Student: The target is a cation transporter from Microcella, possibly a single domain of it: MSNAGSATSRTSGIGNGTAAPTSTQEFLVTGMTCGHCVASVKEEVGALDGIADVEVVLKKGGASRVTVTSAAPVDESAVRAAVEEAGYQLA

The starting antibody Fv is: VH: QVQLKQSGAELMKPGASVKISCKATGYTFTEYYYEWVKQRPGHGLEWIGEISPKTGFLNYNEKFKGKATLTADTSSNTAYMQLSSLTSEDSAVYYCAREAYFIEDGYYNDYFDFWGQGTSVTVSS VL: DIQLTQSPASLSASVGETVTITCRASGNLYGFLAWYQQKQGKSPQLLVYNANNLADGVPSRFSGSGSGTQYSLKINSLQPEDFGNYYCQHDSGLLITFGGGTKLELK

This is the structural model for those sequences.
């Protein structure tokens, strides 16, 4: 399907200036290796108060990127606890 | 077409600060990450850090924490790097680059697909 | 942290020769290795990404290979414009690392 090698921008489900202000934060998470990892992180992080969306982009053998969309900035310590509950580590 | 244009060469005194600009044209600035790289003669390429203009995300090489500060201005489509407390070890050519990526088997892969022309910083002894 | 060791550090060759430059990693890169070319007085340019994918516009005489901890860039039938410096790069998601470089000179 993909002709690998074409540069693409990172795609986000984040609104581009439409409704009320939203906060978008990115975190690096180590230890994630598969689709089950993605589901667990989305579930635990998504359960935090004020979370509208969680997007995960996996990096094999490295640090994956977790993008959180919320009405207001979420405390990093809360995100860390959620990531650890899912079985991984906030870098 | 994609272009990253950096600010001109700088001659600086020890202890000063310098701010290098990297202006993006030909694409949507906020859809990419911007990387900064140091090159000293005989020392190759050394990664400094990265910034996402969309989210404000920052990730620094530990070696450059406290030395480099990365910012971005979405109104001017420009990424910036400030170097503080300059010493002769900071004399180098500094590049900005755009990070591109693609997804393969559910995993992302990334690389620098476009580079600025470089900015020479010379710190007098 | 991953360290990348390029060899050779310097290489002399004639137009028409075939050369190979290697990049050895201190740990598994999972194929996330890129090659860049830097000609005298210019910025680096992408040649190969993901170990073996040629970037757009790069001549087919360039090829990348490897897996795990060992990777190579091969240049068939060298042309005058191929002389310069070559760097490998790995992005772990947390840290971006470059090899020390290989200078390719006209013999």

Tutor: All structures and binding effects here are computed predictions, not laboratory measurements.

Student: Numbering each chain sequentially, what does HC Y111S with LC F32Y/S92Y do?

Tutor: It is predicted to bind far more weakly. Originally, LC F32 rests against target K59 and K60, LC S92 forms a backbone hydrogen bond with target A63, and HC Y111 makes no lasting contact. The variant has no reliable pose, so the cause is unclear.

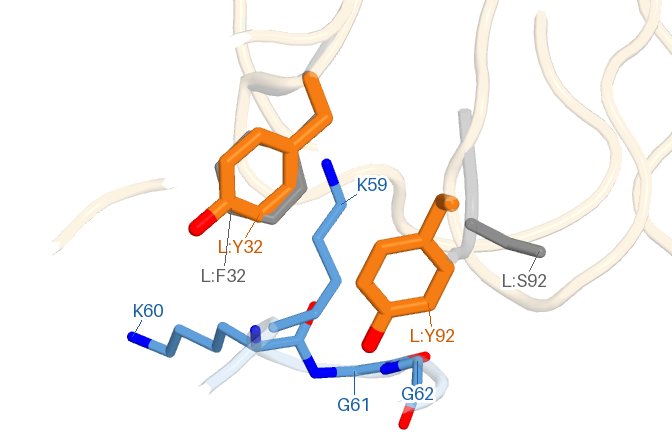
LC F32Y/S92Y overlaid on the parent pose near target K59–G62, with old side chains gray, new ones orange and the target blue. Here and below, any dashes link polar atoms that lie close in one sampled model; the discussion ignores those that don't recur across predictions.

Student: And HC Y107L/D113G?

Tutor: Expect a weaker binder. HC Y107 lies against target T33, L58 and K60 and hydrogen-bonds to T33's backbone. Leucine lacks the ring and hydroxyl, and only grazes L58 and K60. Neither residue at HC 113 engages the target, but the pose shifts and HC E99 loses its salt bridge to target R65.

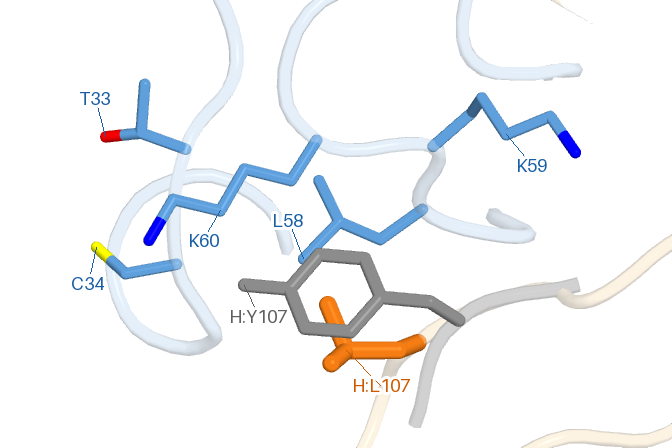
HC Y107L near target T33, L58 and K60.

Student: What about HC Y107V with LC F32Q/D91Y?

Tutor: That is far inferior by the score, with no dependable pose. Removing both rings beside target K60 may cost packing, while tyrosine might disturb LC D91's backbone hydrogen bond to target K59.

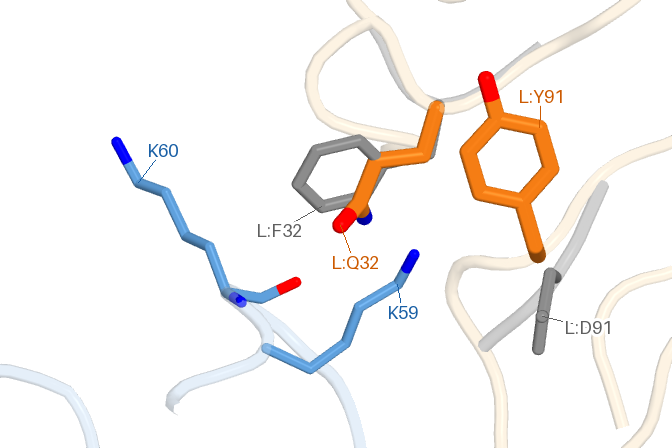
LC F32Q/D91Y overlaid on the parent pose beside target K59 and K60.

Student: How does HC L58T/A100L/Y101F fare?

Tutor: It is predicted to bind much more tightly and becomes the parent sequence. HC 100 gains packing against target A7. HC 101, which only brushed target S6 and T8, now packs against R10 and V57 and bonds backbone to backbone with T8. HC 58 stays uninvolved.

As the pose shifts, HC Y33 and S52 add contacts with target E26, and HC N59 with target L28, although HC E99 loses target R65. Broader contact probably helps, but no single swap can take credit.

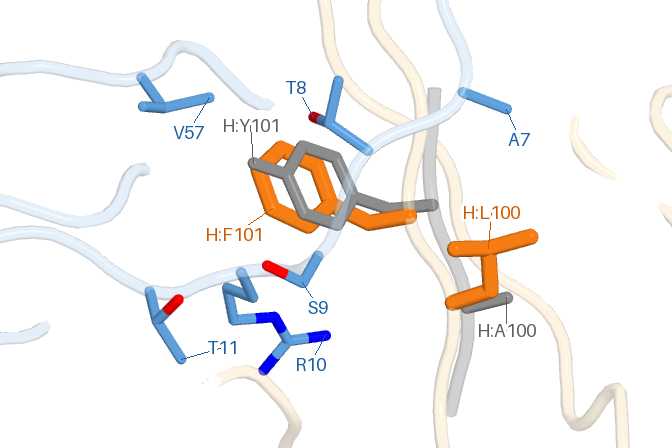
HC A100L/Y101F near target A7–T11 and V57.

Student: What happens with HC I103N and LC D91W/G93L?

Tutor: Predicted binding is much weaker, and the pose is uncertain. HC I103 touches target V57 and bonds to target S6's backbone; asparagine suits that nonpolar neighbor less well. The larger LC residues may crowd target K59 and A63.

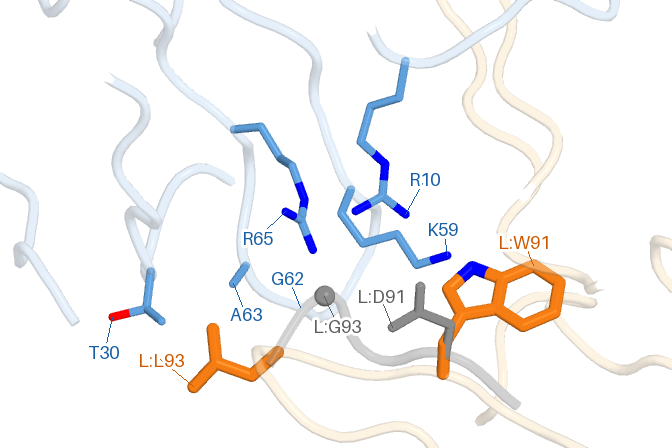
LC D91W/G93L overlaid on the parent pose near target K59, A63 and R65.

Student: And HC N59R/E99D?

Tutor: This is superior by the score and becomes the parent sequence. HC R59 keeps asparagine's packing on target L28 but brings positive charge near target R65. Shortening HC E99 loses the salt bridge it had formed with target R10. In the shifted pose, HC F101 meets target R65, while HC I103 and Y108 lose hydrogen bonds to target S6 and R65, respectively. These contacts don't readily explain the gain.

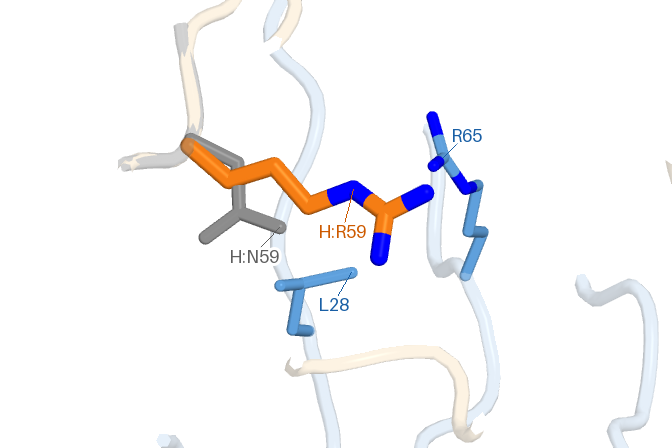
HC N59R near target L28 and R65, with the old binder overlaid on the new pose.

Student: What does HC F101A/Y107Q do?

Tutor: It is expected to be a much weaker binder. Neither replacement keeps its ring's contacts: target R65 for HC 101, target L58 and K60 for HC 107. The pose moves, breaking HC Y108's backbone bond to target L58. Rings can cover the long stems of arginine and lysine, which may be what is missing.

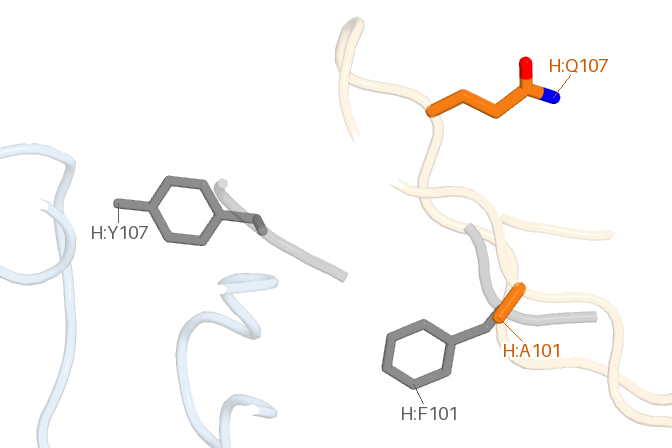
HC F101A/Y107Q, with the old binder overlaid on the new pose and no target residue close enough to draw.

Student: How about HC T30I with LC Y30W/S92F?

Tutor: The score rates it far inferior. LC W30 keeps tyrosine's contact with target K60 but loses G61. LC F92 packs on both, yet gives up the backbone bond to target A63. HC 30 stays uninvolved. HC R59 and LC L94 lose target L28, and new salt bridges from HC D110 to target K59 and R65 apparently cannot compensate.

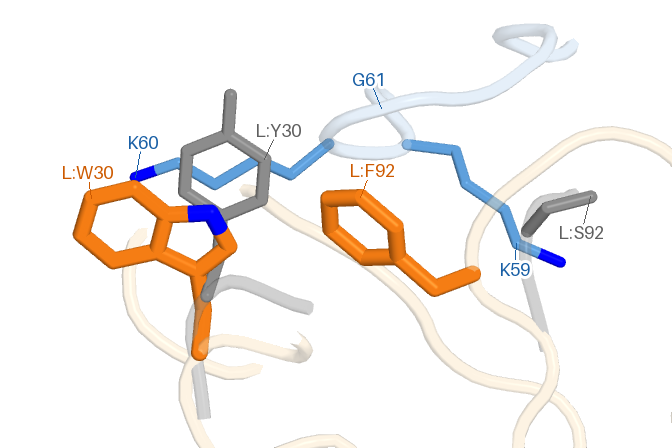
LC Y30W/S92F beside target K59–G61.

Student: And HC T55E/L100P with LC D91Y?

Tutor: It is predicted to bind far more weakly, without a trustworthy pose. HC T55 packs on target T24 and E26 and hydrogen-bonds to E26, which glutamate could repel. Proline might bend the loop where HC L100 now meets target A4 and G5, and LC 91 again gains bulk beside target K59.

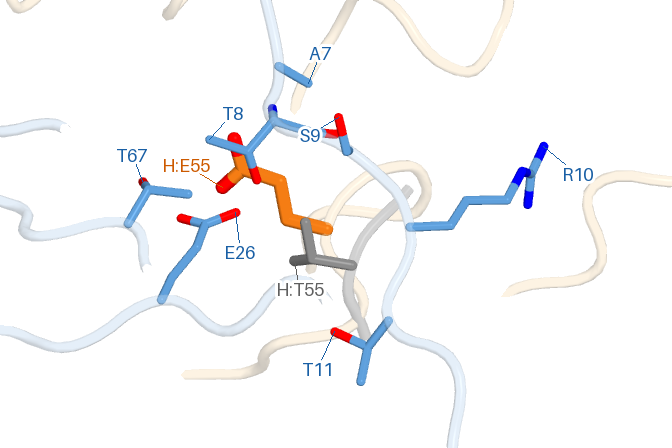
HC T55E overlaid on the parent pose near target A7–T11 and E26.

Student: What about HC T55L/G106Y/Y107L?

Tutor: A much weaker binder is expected. The antibody sits differently: HC L55 leaves target T24 and E26 and merely grazes K60. HC 106 trades its backbone bond with target L58 for packing on target N3, and HC 107 loses target L58 and K60. Both anchoring regions seem disrupted.

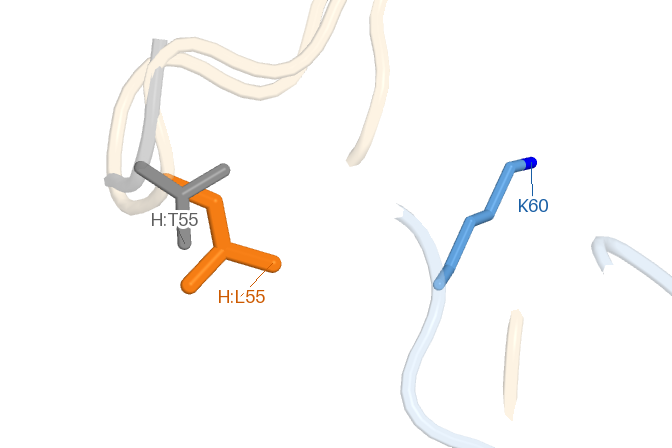
HC T55L near target K60, with the old binder overlaid on the new pose.

Student: How does HC I103M with LC F32R compare?

Tutor: It is far inferior by the score. HC 103 exchanges packing on target V57 for a backbone bond with target S6. LC 32, formerly resting on target K60, bonds to its backbone but presses positive charge against target K59. HC F101 also loses target R65. Repulsion and lost packing may outweigh new salt bridges from HC D110 and LC D91 to target K59.

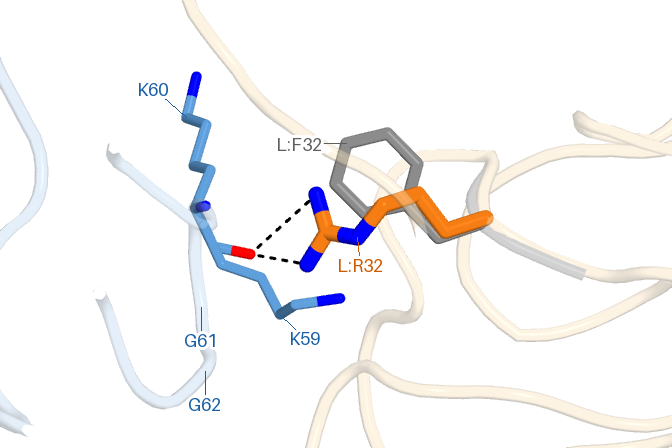
LC F32R near target K59 and K60, with the old binder overlaid on the new pose.

Student: And HC E31S/Y107L with LC D91F?

Tutor: Predicted binding weakens greatly, and no convincing pose emerges. HC E31 only skims target S6 and A7, so losing HC 107's ring or enlarging LC 91 seems likelier to matter.

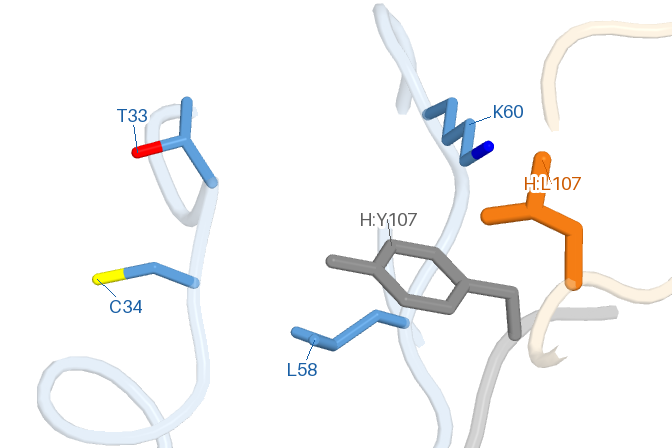
HC Y107L overlaid on the parent pose near target T33, L58 and K60.

Student: What does HC F57Y with LC D91H give?

Tutor: An expected binder that is much weaker, with an unresolved pose. HC F57 lies across target E26 and L28, where a hydroxyl might not fit. However, every LC D91 replacement so far accompanies an unreliable pose, so histidine is also suspect.

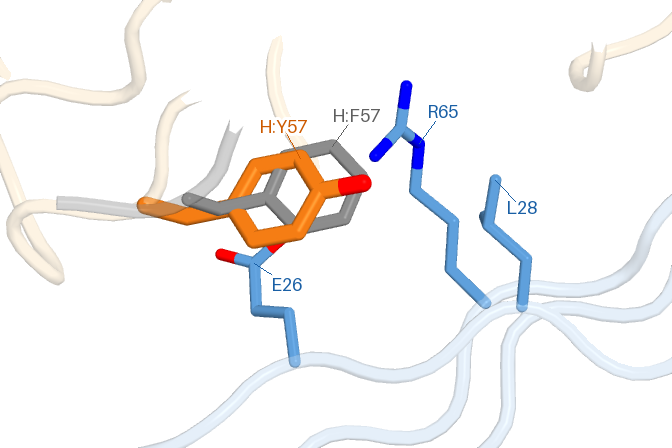
HC F57Y beside target E26, L28 and R65.

Student: And HC T55R/F102M?

Tutor: It is predicted to bind much more weakly, again without a reliable pose. HC F102 only brushes target S2 and N3. Arginine could in principle pair with target E26, but HC 55 may need threonine's compact shape and hydroxyl.

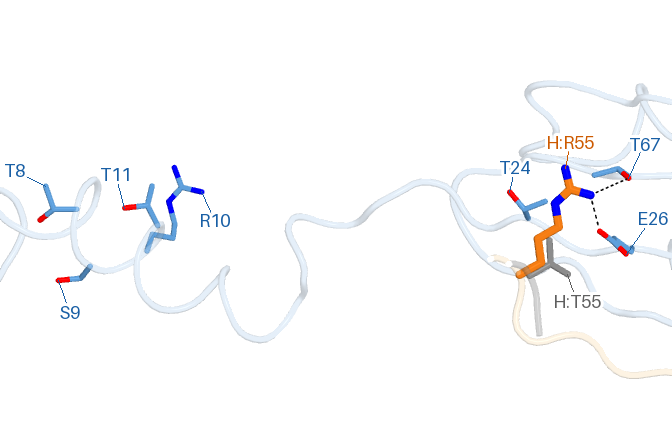
HC T55R near target R10, T24 and E26.

Student: What about HC K54R/Y108M with LC S92H?

Tutor: This is inferior by the score. HC M108 keeps target V57, K59 and the backbone bond to L58, but loses tyrosine's packing on L58 and R65 and its bond to A63. LC H92 retains its own bond to target A63 and adds G62, while HC 54 stays marginal. The pose shifts, and HC Y33 loses its hydrogen bond to target R65. Methionine probably covers this surface less well.

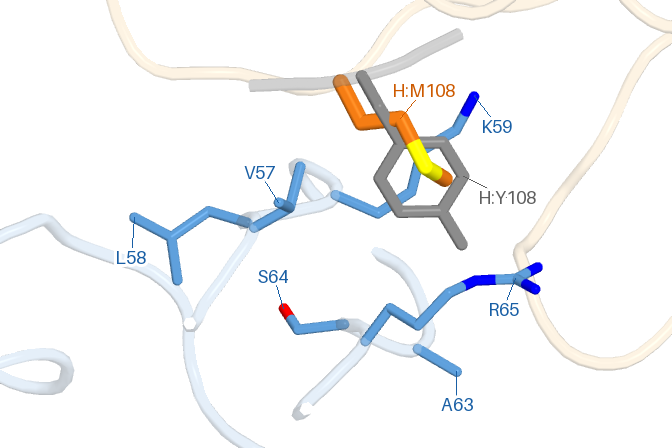
HC Y108M near target V57–K59, A63 and R65.

Student: And HC E31G/Y32K with LC S92T?

Tutor: Predicted binding is about the same, so the parent sequence stays. The HC swaps lose only faint contacts around target G5–A7, and HC R59 slips off target L28. Small, serine-like LC T92 preserves the backbone bond to target A63.

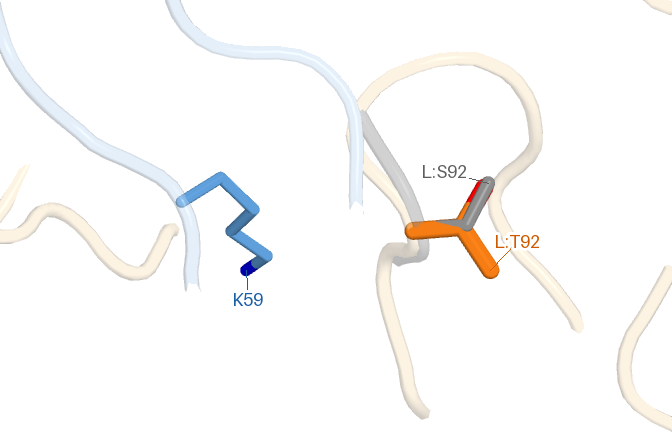
LC S92T near target K59.

Student: How does HC K54L with LC Y30L fare?

Tutor: It is expected to be a weaker binder. HC 54 remains in slight contact with target R10 and T11. LC L30 keeps target K60 but loses G61, suggesting that tyrosine fits this loop better. HC D110 gains a salt bridge to target K59, yet that bridge also appears in several other inferior variants.

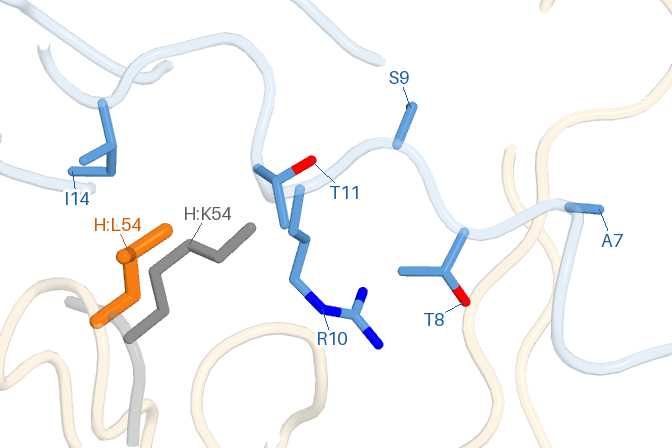
HC K54L near target R10 and T11.

Student: Which design is best overall?

Tutor: The one carrying HC L58T/N59R/E99D/A100L/Y101F, predicted to bind far more tightly than the start, with a confidently modelled interface: VH: QVQLKQSGAELMKPGASVKISCKATGYTFTEYYYEWVKQRPGHGLEWIGEISPKTGFTRYNEKFKGKATLTADTSSNTAYMQLSSLTSEDSAVYYCARDLFFIEDGYYNDYFDFWGQGTSVTVSS VL: DIQLTQSPASLSASVGETVTITCRASGNLYGFLAWYQQKQGKSPQLLVYNANNLADGVPSRFSGSGSGTQYSLKINSLQPEDFGNYYCQHDSGLLITFGGGTKLELK

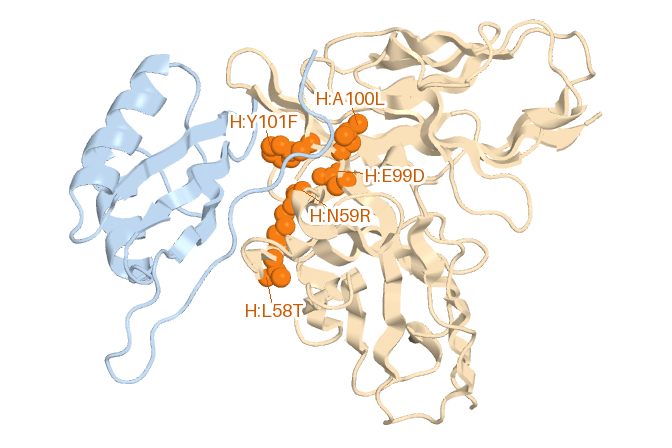
The final complex, with the target pale blue, the binder pale orange and changed side chains as orange spheres.

Student: What does this target want from a binder?

Tutor: Since the swaps come in groups, individual preferences are inferences. Around target V57–A63, the predictions favor aromatic packing from HC Y107 and Y108 and LC Y30 and F32, supported by backbone hydrogen bonds from HC G106 and Y108 and LC D91 and S92. Around target E26, L28 and R65, they favor compact, polar HC T55, rings at HC Y33, F57 and F101, acidic HC E50 and nonpolar LC L94. Nonpolar HC L100 and I103 add packing on target A4, G5 and V57.

They disfavor removing those rings, replacing HC T55, putting bulky rings at LC 91 or 92, and placing positive charge at LC 32. Extra salt bridges do not appear to make up for lost packing and hydrogen bonds.